This site on asparagine synthetase B from Bacteroidota poses a mixed chemical problem. It is built almost entirely of loops, where basic and acidic side chains lie among aromatic rings and small hydrophobic groups. An antibody Fv has to cover the greasy patches while finding partners for the polar groups it takes away from water.

The target sequence: MKAMIKSATMVLAAMTISVNAFAQETKKPASPAATATGKIKDANITIAYASPSVKDRKIWGDLVAYDKVWRAGANEATTFETDKDVTVQGKKLPAGKYSFFLVPKESGTWTAVFNKESKQWGAYKYEESKDALRVDVKTKALQTKQETLVYKIDSNGFTMDWDKISVPVEIK

The starting Fv: VH: QITLKESGPTLVKPTQTLTLTCTFSGFSLSDPMATASWIRQPPGKALEWLALIDEYDDEKNNPSLKSRLTVTKDTSKNQVVLTMTNMDPVDTATYYCARLTLKLVFDYWGQGTLVTVSS VL: DIQMTQSPSSLSTSVGDRVTITCRASQGIDKDLAWYQQKPGKAPKLLIYEASKLQSGVASRFSGSGSGTDFTFTISSLQPEDVATYFCQQTFEFPFTFGQGTKLEIK

Backbone model:
Amino acid sequence: MKAMIKSATMVLAAMTISVNAFAQETKKPASPAATATGKIKDANITIAYASPSVKDRKIWGDLVAYDKVWRAGANEATTFETDKDVTVQGKKLPAGKYSFFLVPKESGTWTAVFNKESKQWGAYKYEESKDALRVDVKTKALQTKQETLVYKIDSNGFTMDWDKISVPVEIK
Amino acid sequence: QITLKESGPTLVKPTQTLTLTCTFSGFSLSDPMATASWIRQPPGKALEWLALIDEYDDEKNNPSLKSRLTVTKDTSKNQVVLTMTNMDPVDTATYYCARLTLKLVFDYWGQGTLVTVSS
Amino acid sequence: DIQMTQSPSSLSTSVGDRVTITCRASQGIDKDLAWYQQKPGKAPKLLIYEASKLQSGVASRFSGSGSGTDFTFTISSLQPEDVATYFCQQTFEFPFTFGQGTKLEIK
Repeated sequence: MKAMIKSATMVLAAMTISVNAFAQETKKPASPAATATGKIKDANITIAYASPSVKDRKIWGDLVAYDKVWRAGANEATTFETDKDVTVQGKKLPAGKYSFFLVPKESGTWTAVFNKESKQWGAYKYEESKDALRVDVKTKALQTKQETLVYKIDSNGFTMDWDKISVPVEIK
Repeated sequence: QITLKESGPTLVKPTQTLTLTCTFSGFSLSDPMATASWIRQPPGKALEWLALIDEYDDEKNNPSLKSRLTVTKDTSKNQVVLTMTNMDPVDTATYYCARLTLKLVFDYWGQGTLVTVSS
Repeated sequence: DIQMTQSPSSLSTSVGDRVTITCRASQGIDKDLAWYQQKPGKAPKLLIYEASKLQSGVASRFSGSGSGTDFTFTISSLQPEDVATYFCQQTFEFPFTFGQGTKLEIK
């Protein structure tokens, strides 16, 4: 069977054609890369992440442990970048690019962590000594399950939604 | 006690596809604290990291081989499967599965299986 | 890819001697380096991680040091059971890469 080219509306004939896919047409990653962009006051914010799916699994307290640093995404650490100094949950964060982590807690008040080491895979090389900021955030229950992890930016900050939990982080 | 065991063919002809299975005991592949990996060692040569698959079923492959490698996971059987297409005599090696820790080191290894590629 | 170069390629010494093996990375890798021991016909065994931290259950005669590009592995007093090939692995980025190894023998 020959490979199909996605950027063209090419339809393979009923005849089976065997050809290896082009590199861009290889298998889809389980946790696709994604980017959220937005503006909060004068600050341009970019969040780069990979979006895992629930896949009918138990997430909180199972796939994602409580009381341990979590990459808040998949694959490479989620990054948070701002071109201006911002105030996060009432505390200053200088302009720059950070790895973003969460510490899930059964209590529902989680810790959001902004770490100076912006390039790392997962939380594997996490060092607390490189934290620029740690703040408490209160989670909210979602009425409808969010199958794929998503970040959204609005004028008040950003949220991470996954499974049945929303994690709003206030930024001014 | 954590153990890993590779199983699969020991002789493969050129151009064939190799399929190897790694079975974990004493540790669950759904645990977020560790990742399954495949590593090979040609006779008398250095180790070469091939691929990994994590708890989200995300895989990373060695770029030099990525078009030939697929790693899948069956958490219910506690197994990881390596598929490597278009085998060549230069792919003759001992193939290991290993556990990657949070420190990005391999702390538990299978015994390894020698795969010979010849006609 | 990050190239890992080990020296020497082989070493023959006596029981009780101090052994030193070096590993050089083609770029800075902070302290993201591990050392392994591999005996003939066996899988590797992890000895040192993060350049200098001893893996649980590993004898205290093994040690490591270094950061950046230059790393050293030491056996303070060689024992008969230490006959093996020793190699480093960078843990800094994908793909993980390994040194070519140092074969250690006893005279």

Every structure here is modelled, and every verdict on binding is a prediction from that model, not a measurement. Numbering runs sequentially along each chain, and the parent is always the best design so far.

## Heavy-chain Asp31 to Gln

With Asp31 to Gln, predicted binding goes up sharply. Neither side chain makes a steady target contact from this CDR-H1 position, although nearby heavy-chain Met33 now rests against target Tyr124. Removing the charge may let the loop settle differently. This design becomes the parent.

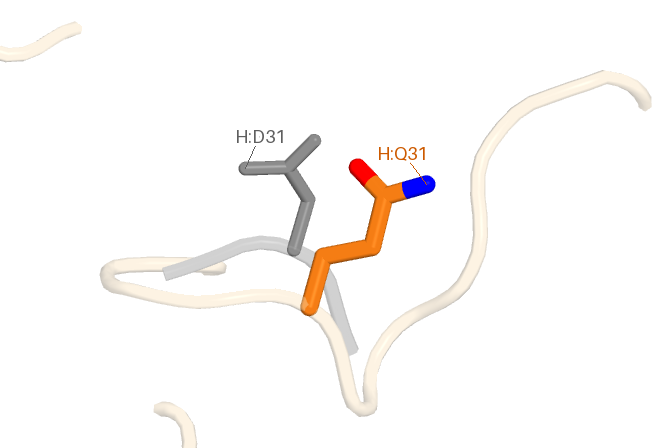
Heavy-chain Asp31 to Gln, old side chain gray and new orange, with no target residue (blue in other close-ups) near enough to draw. The close-ups each come from a single predicted structure, whose polar contacts are dashed; the discussion ignores those that don't recur across predictions.

## Heavy-chain Asp57 to Pro

With Asp57 to Pro, the Fv is expected to hold the target about as firmly, and the parent stays. This CDR-H2 residue trades a salt bridge to target Lys55 for packing against target Ala30. Its neighbours lose some contacts, but heavy-chain Asp54 gains hydrogen bonds to target Trp121 and Tyr124, which may compensate.

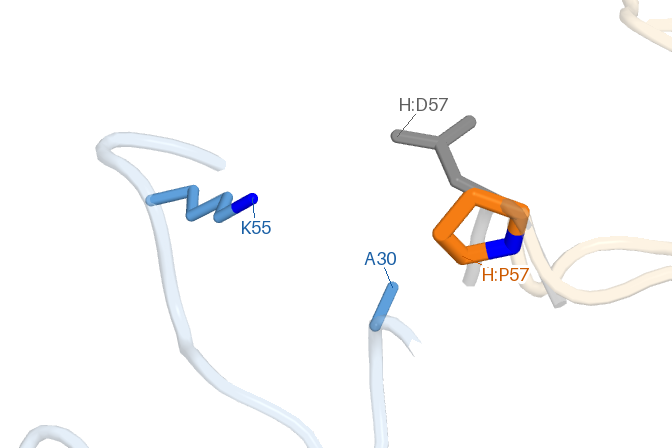
Heavy-chain Asp57 to Pro, with target Ala30 and Lys55.

## Heavy-chain Asp57 to Ile

The prediction places Asp57 to Ile far below the parent. Isoleucine gives up the same salt bridge and only grazes target Ala30 and Arg57, while heavy-chain Lys60 comes away from target Trp121. Since proline manages without the bridge, I suspect the branched side chain suits this loop's shape poorly.

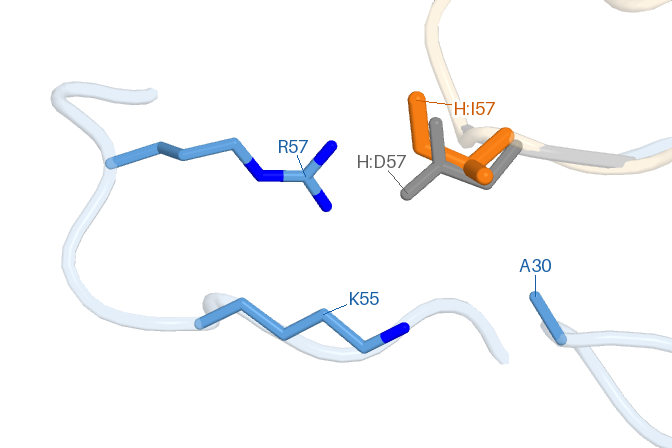
Heavy-chain Asp57 to Ile, with target Ala30, Lys55 and Arg57.

## Heavy-chain Tyr56 to Met and Leu100 to Lys

Together, these swaps are a probable impairment in the model. Met56 keeps much of the tyrosine's hydrophobic packing but loses its contact with target Arg71 and its hydrogen bond to target Trp70. In CDR-H3, Lys100 replaces packing against target Trp121 with a hydrogen bond to target Tyr124. Either swap could carry the cost.

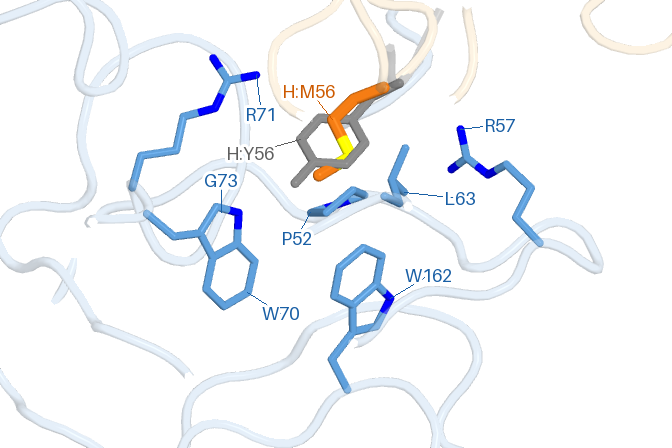
Heavy-chain Tyr56 to Met, among target residues including Pro52, Leu63, Trp70, Arg71 and Trp162.

## Heavy-chain Pro32 to Arg

The Pro32 to Arg swap compromises predicted affinity. The parent's proline lies against target Asp62, Leu63 and Ala65. Arginine keeps only the last two and forms no salt bridge with the aspartate, so its long side chain probably fits poorly. Light-chain Thr91 also loses its backbone hydrogen bond to target Lys125.

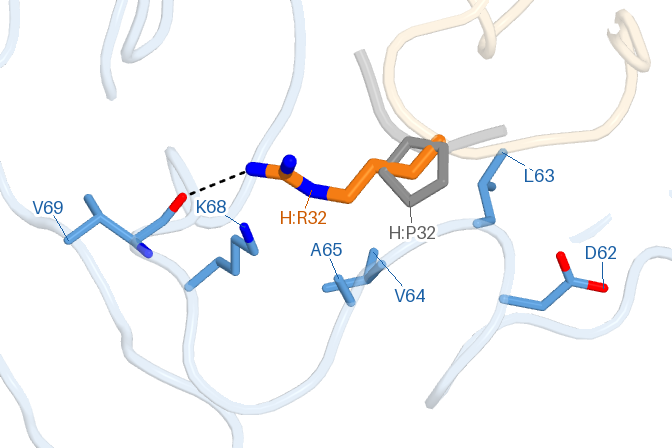
Heavy-chain Pro32 to Arg, with target Asp62 through Ala65, Lys68 and Val69.

## Heavy-chain Glu55 to Gln

With Glu55 to Gln in place, the Fv is predicted to underperform the parent. Glutamine preserves the backbone hydrogen bond to target Arg57 and the packing against target Leu63, but loses the salt bridge to target Arg71. The two side chains are nearly the same shape, which points to the charge.

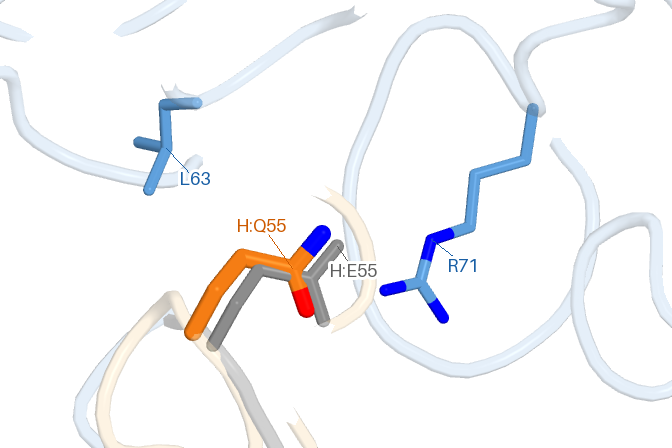
Heavy-chain Glu55 to Gln, with target Leu63 and Arg71.

## Heavy-chain Asp58 to Asn

Computed binding goes down with Asp58 to Asn. The amide retains the hydrogen bonds to target Ser31 and the packing against target Ser31 and Asn75, and even adds a hydrogen bond to the latter. These contacts do not explain the loss, though the missing charge may matter.

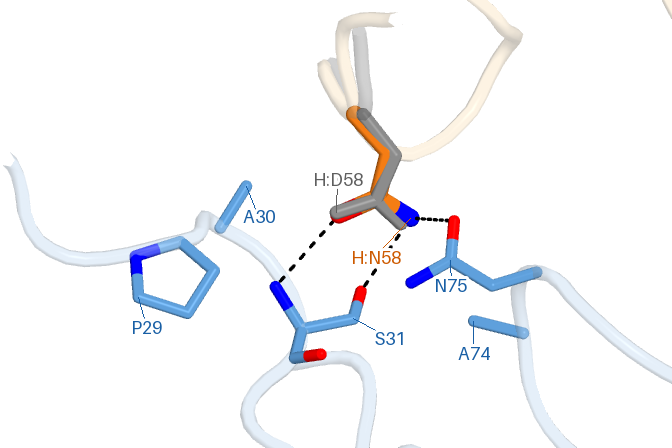
Heavy-chain Asp58 to Asn, with target Pro29 through Ser31, Ala74 and Asn75.

## Heavy-chain Glu55 to Tyr

With Glu55 to Tyr, the Fv is predicted to hold the target far less firmly. The model finds no reliable arrangement, so there are no new contacts to read. Tyrosine cannot reproduce the salt bridge to target Arg71, and its ring may also crowd target Leu63.

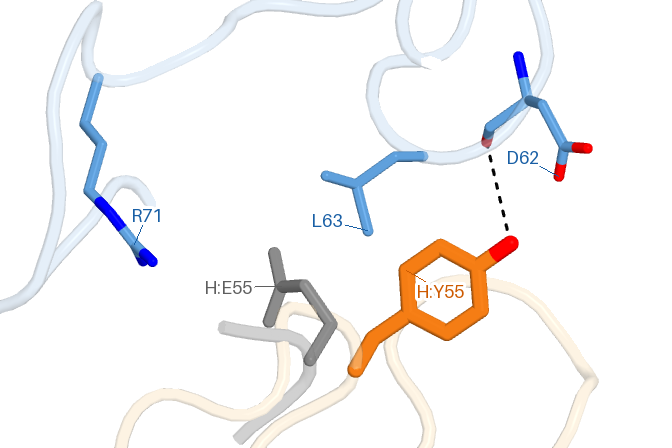
Heavy-chain Glu55 to Tyr, with target Asp62, Leu63 and Arg71.

## Heavy-chain Asp58 to Glu and Glu59 to Asp

Modelling places this pair far below the parent, and leaves the complex uncertain. In the parent, Asp58 hydrogen bonds to target Ser31 and Glu59 pairs with target Lys27. Exchanging the acids conserves charge, so reach probably matters at one or both positions.

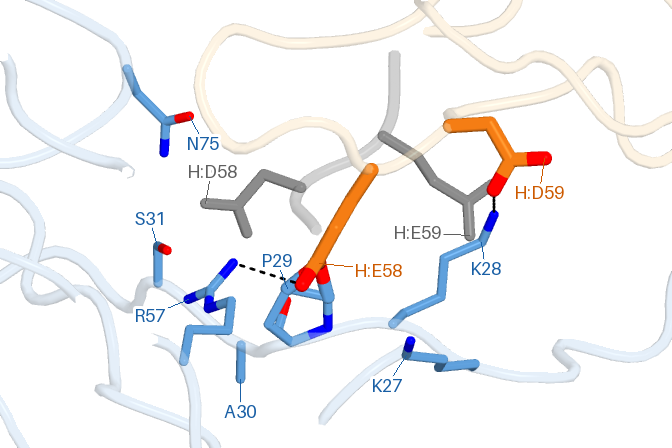
Heavy-chain Asp58 to Glu and Glu59 to Asp, among target residues including Lys27, Ser31 and Asn75.

## Heavy-chain Asp54 to Trp

Asp54 to Trp comes out as a large predicted impairment. The indole lies against target Arg71, Ala74 and Asn75 and hydrogen bonds to the asparagine. However, target Arg71 loses both its salt bridge to this position and its packing with heavy-chain Tyr56. New contacts, including a bridge from heavy-chain Asp57 to target Arg57, apparently cannot repay that.

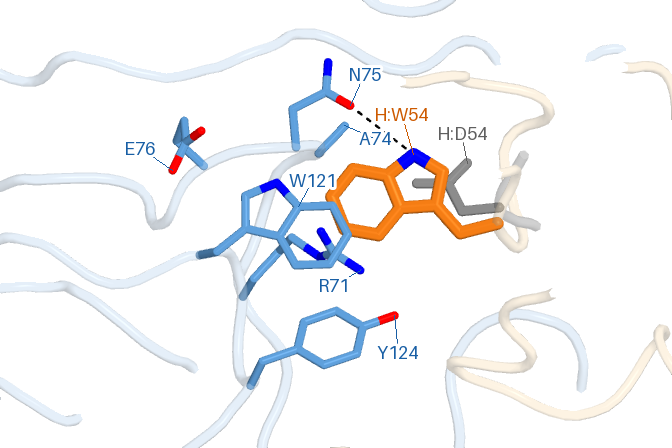
Heavy-chain Asp54 to Trp, among target residues including Arg71, Ala74 and Asn75.

## Heavy-chain Leu52 to Gln

The Leu52 to Gln swap leaves predicted affinity about where it is, and the parent stays. Leucine touches target Trp121, whereas glutamine finds no lasting partner. That contact seems dispensable, perhaps because other residues, including light-chain Phe94, also cover the indole.

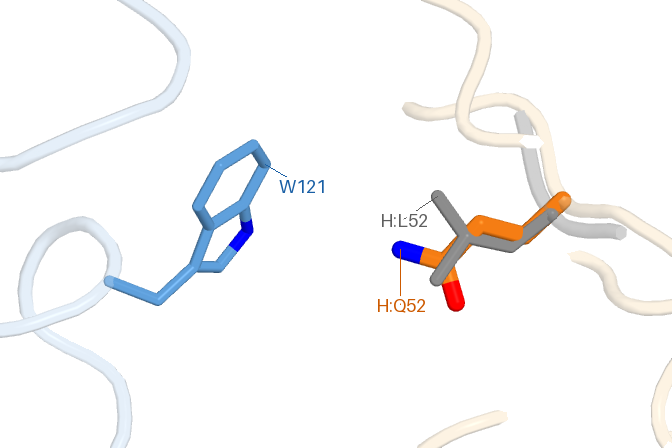
Heavy-chain Leu52 to Gln, with target Trp121.

## Heavy-chain Met33 to Val

With Met33 to Val, the modelled Fv underperforms the parent. Both side chains rest against target Tyr124, so the contacts offer no clear reason. Long, flexible methionine may follow the ring better than short, branched valine.

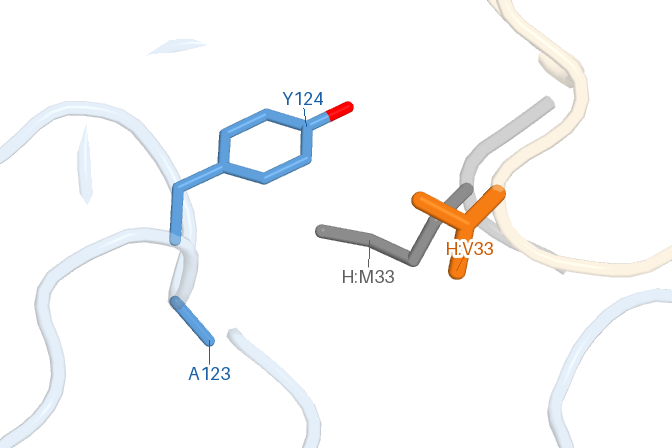
Heavy-chain Met33 to Val, with target Ala123 and Tyr124.

## Heavy-chain Asp58 to Arg

Predicted binding falls steeply with Asp58 to Arg, and the Fv can no longer be placed with confidence. A long cation replaces the short acid that fits against target Ser31 and Asn75. Both size and reversed charge plausibly count against it.

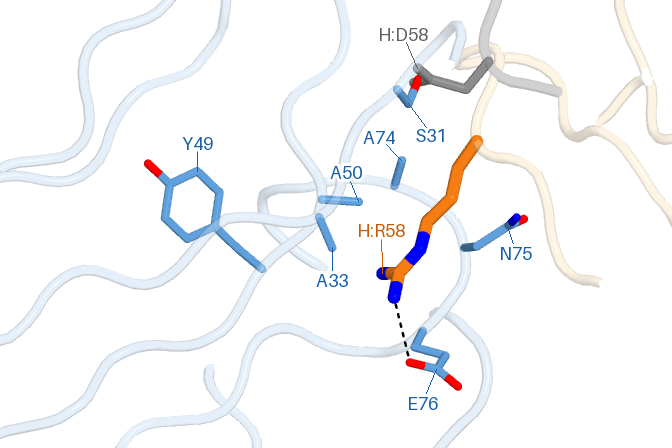
Heavy-chain Asp58 to Arg, among target residues including Ser31, Asn75 and Glu76.

## Heavy-chain Pro32 to Ile

With Pro32 to Ile, the Fv is expected to hold the target less firmly. Isoleucine keeps target Leu63 but loses target Asp62 and Ala65, and heavy-chain Leu52 slips off target Trp121. As with arginine, extra bulk may keep the two loops apart.

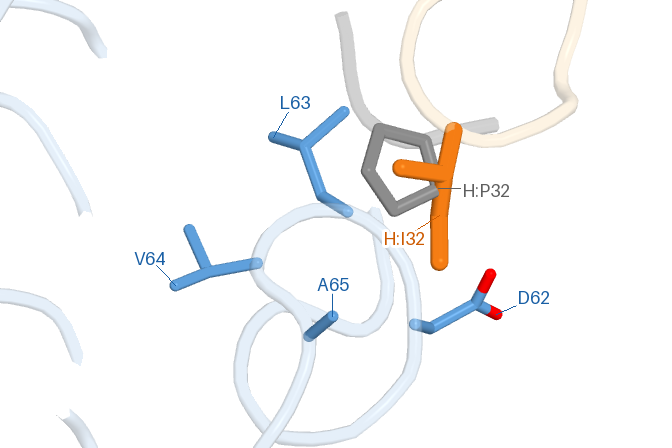
Heavy-chain Pro32 to Ile, with target Asp62 through Ala65.

## Heavy-chain Pro32 to Ala

The prediction puts Pro32 to Ala far above the parent. Alanine gives up target Leu63, tucks against target Val64 and Ala65, and makes a backbone-to-backbone hydrogen bond with target Asp62. It has the amide hydrogen that proline lacks and, unlike arginine or isoleucine, is presumably small enough to let the backbones meet.

Heavy-chain Tyr56 also gains a hydrogen bond to the backbone of target Gly73, though both isoleucine designs have that too. Light-chain Glu50 comes near target Glu127, a possible repulsion. This design becomes the parent.

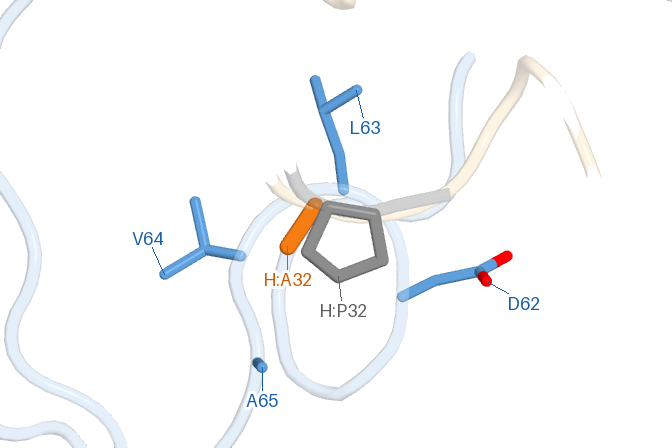
Heavy-chain Pro32 to Ala, with target Asp62 through Ala65.

## Heavy-chain Thr101 to Gly and Leu102 to Tyr

These CDR-H3 swaps are a probable improvement in the model, and both are kept. Position 101 only brushes target Tyr124 before and after, and Tyr102 touches that ring less than leucine does. The gain seems to lie next door, where heavy-chain Lys103 now lies against target Lys125 and forms a salt bridge with target Glu127, although light-chain Phe92 loses its backbone hydrogen bond to target Lys125. The loop may have rearranged, but neither swap can be credited alone.

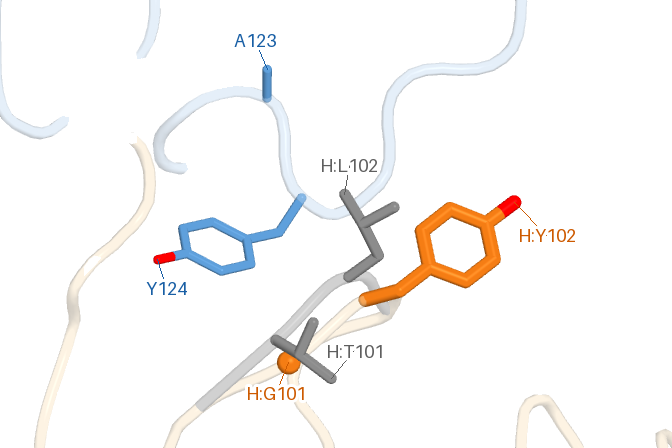
Heavy-chain Thr101 to Gly and Leu102 to Tyr, with target Ala123 and Tyr124.

## What this target wants

The best design carries heavy-chain Asp31 to Gln, Pro32 to Ala, Thr101 to Gly and Leu102 to Tyr. It is predicted to bind far better than the start, with a confidently modelled interface.

Its sequence: VH: QITLKESGPTLVKPTQTLTLTCTFSGFSLSQAMATASWIRQPPGKALEWLALIDEYDDEKNNPSLKSRLTVTKDTSKNQVVLTMTNMDPVDTATYYCARLGYKLVFDYWGQGTLVTVSS VL: DIQMTQSPSSLSTSVGDRVTITCRASQGIDKDLAWYQQKPGKAPKLLIYEASKLQSGVASRFSGSGSGTDFTFTISSLQPEDVATYFCQQTFEFPFTFGQGTKLEIK

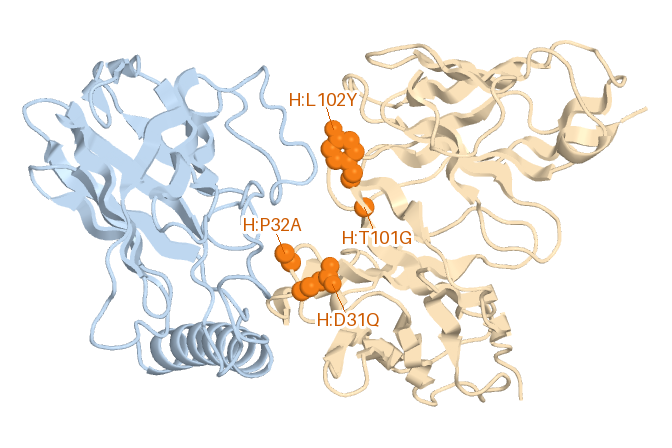
The final complex, target pale blue and Fv pale orange, with side chains that differ from the start as orange spheres.

The predictions favor an acidic, closely fitted CDR-H2. Heavy-chain Asp54 and Glu55 pair with target Arg71, and heavy-chain Asp58 meets target Ser31. Amides at 55 or 58 cost predicted affinity, and bulky residues at any of the three cost much more. Heavy-chain Tyr56, Glu59 and Leu100 look worth keeping, though each is changed only in a double swap. Heavy-chain position 52 tolerates glutamine, and 57 accepts proline but not isoleucine.

In CDR-H1, the predictions favor glutamine over aspartate at 31, small alanine with its free backbone amide at 32, and methionine over valine at 33. CDR-H3 does better with Gly101 and Tyr102 together, with heavy-chain Leu100 and Leu104 covering target Trp121 and Tyr124. Beside those rings, heavy-chain Lys103 and light-chain Asp32 answer the charges of target Glu127 and Lys125. Above all, the models argue against bulk at heavy-chain position 32 and against trading well-placed acids for extra packing.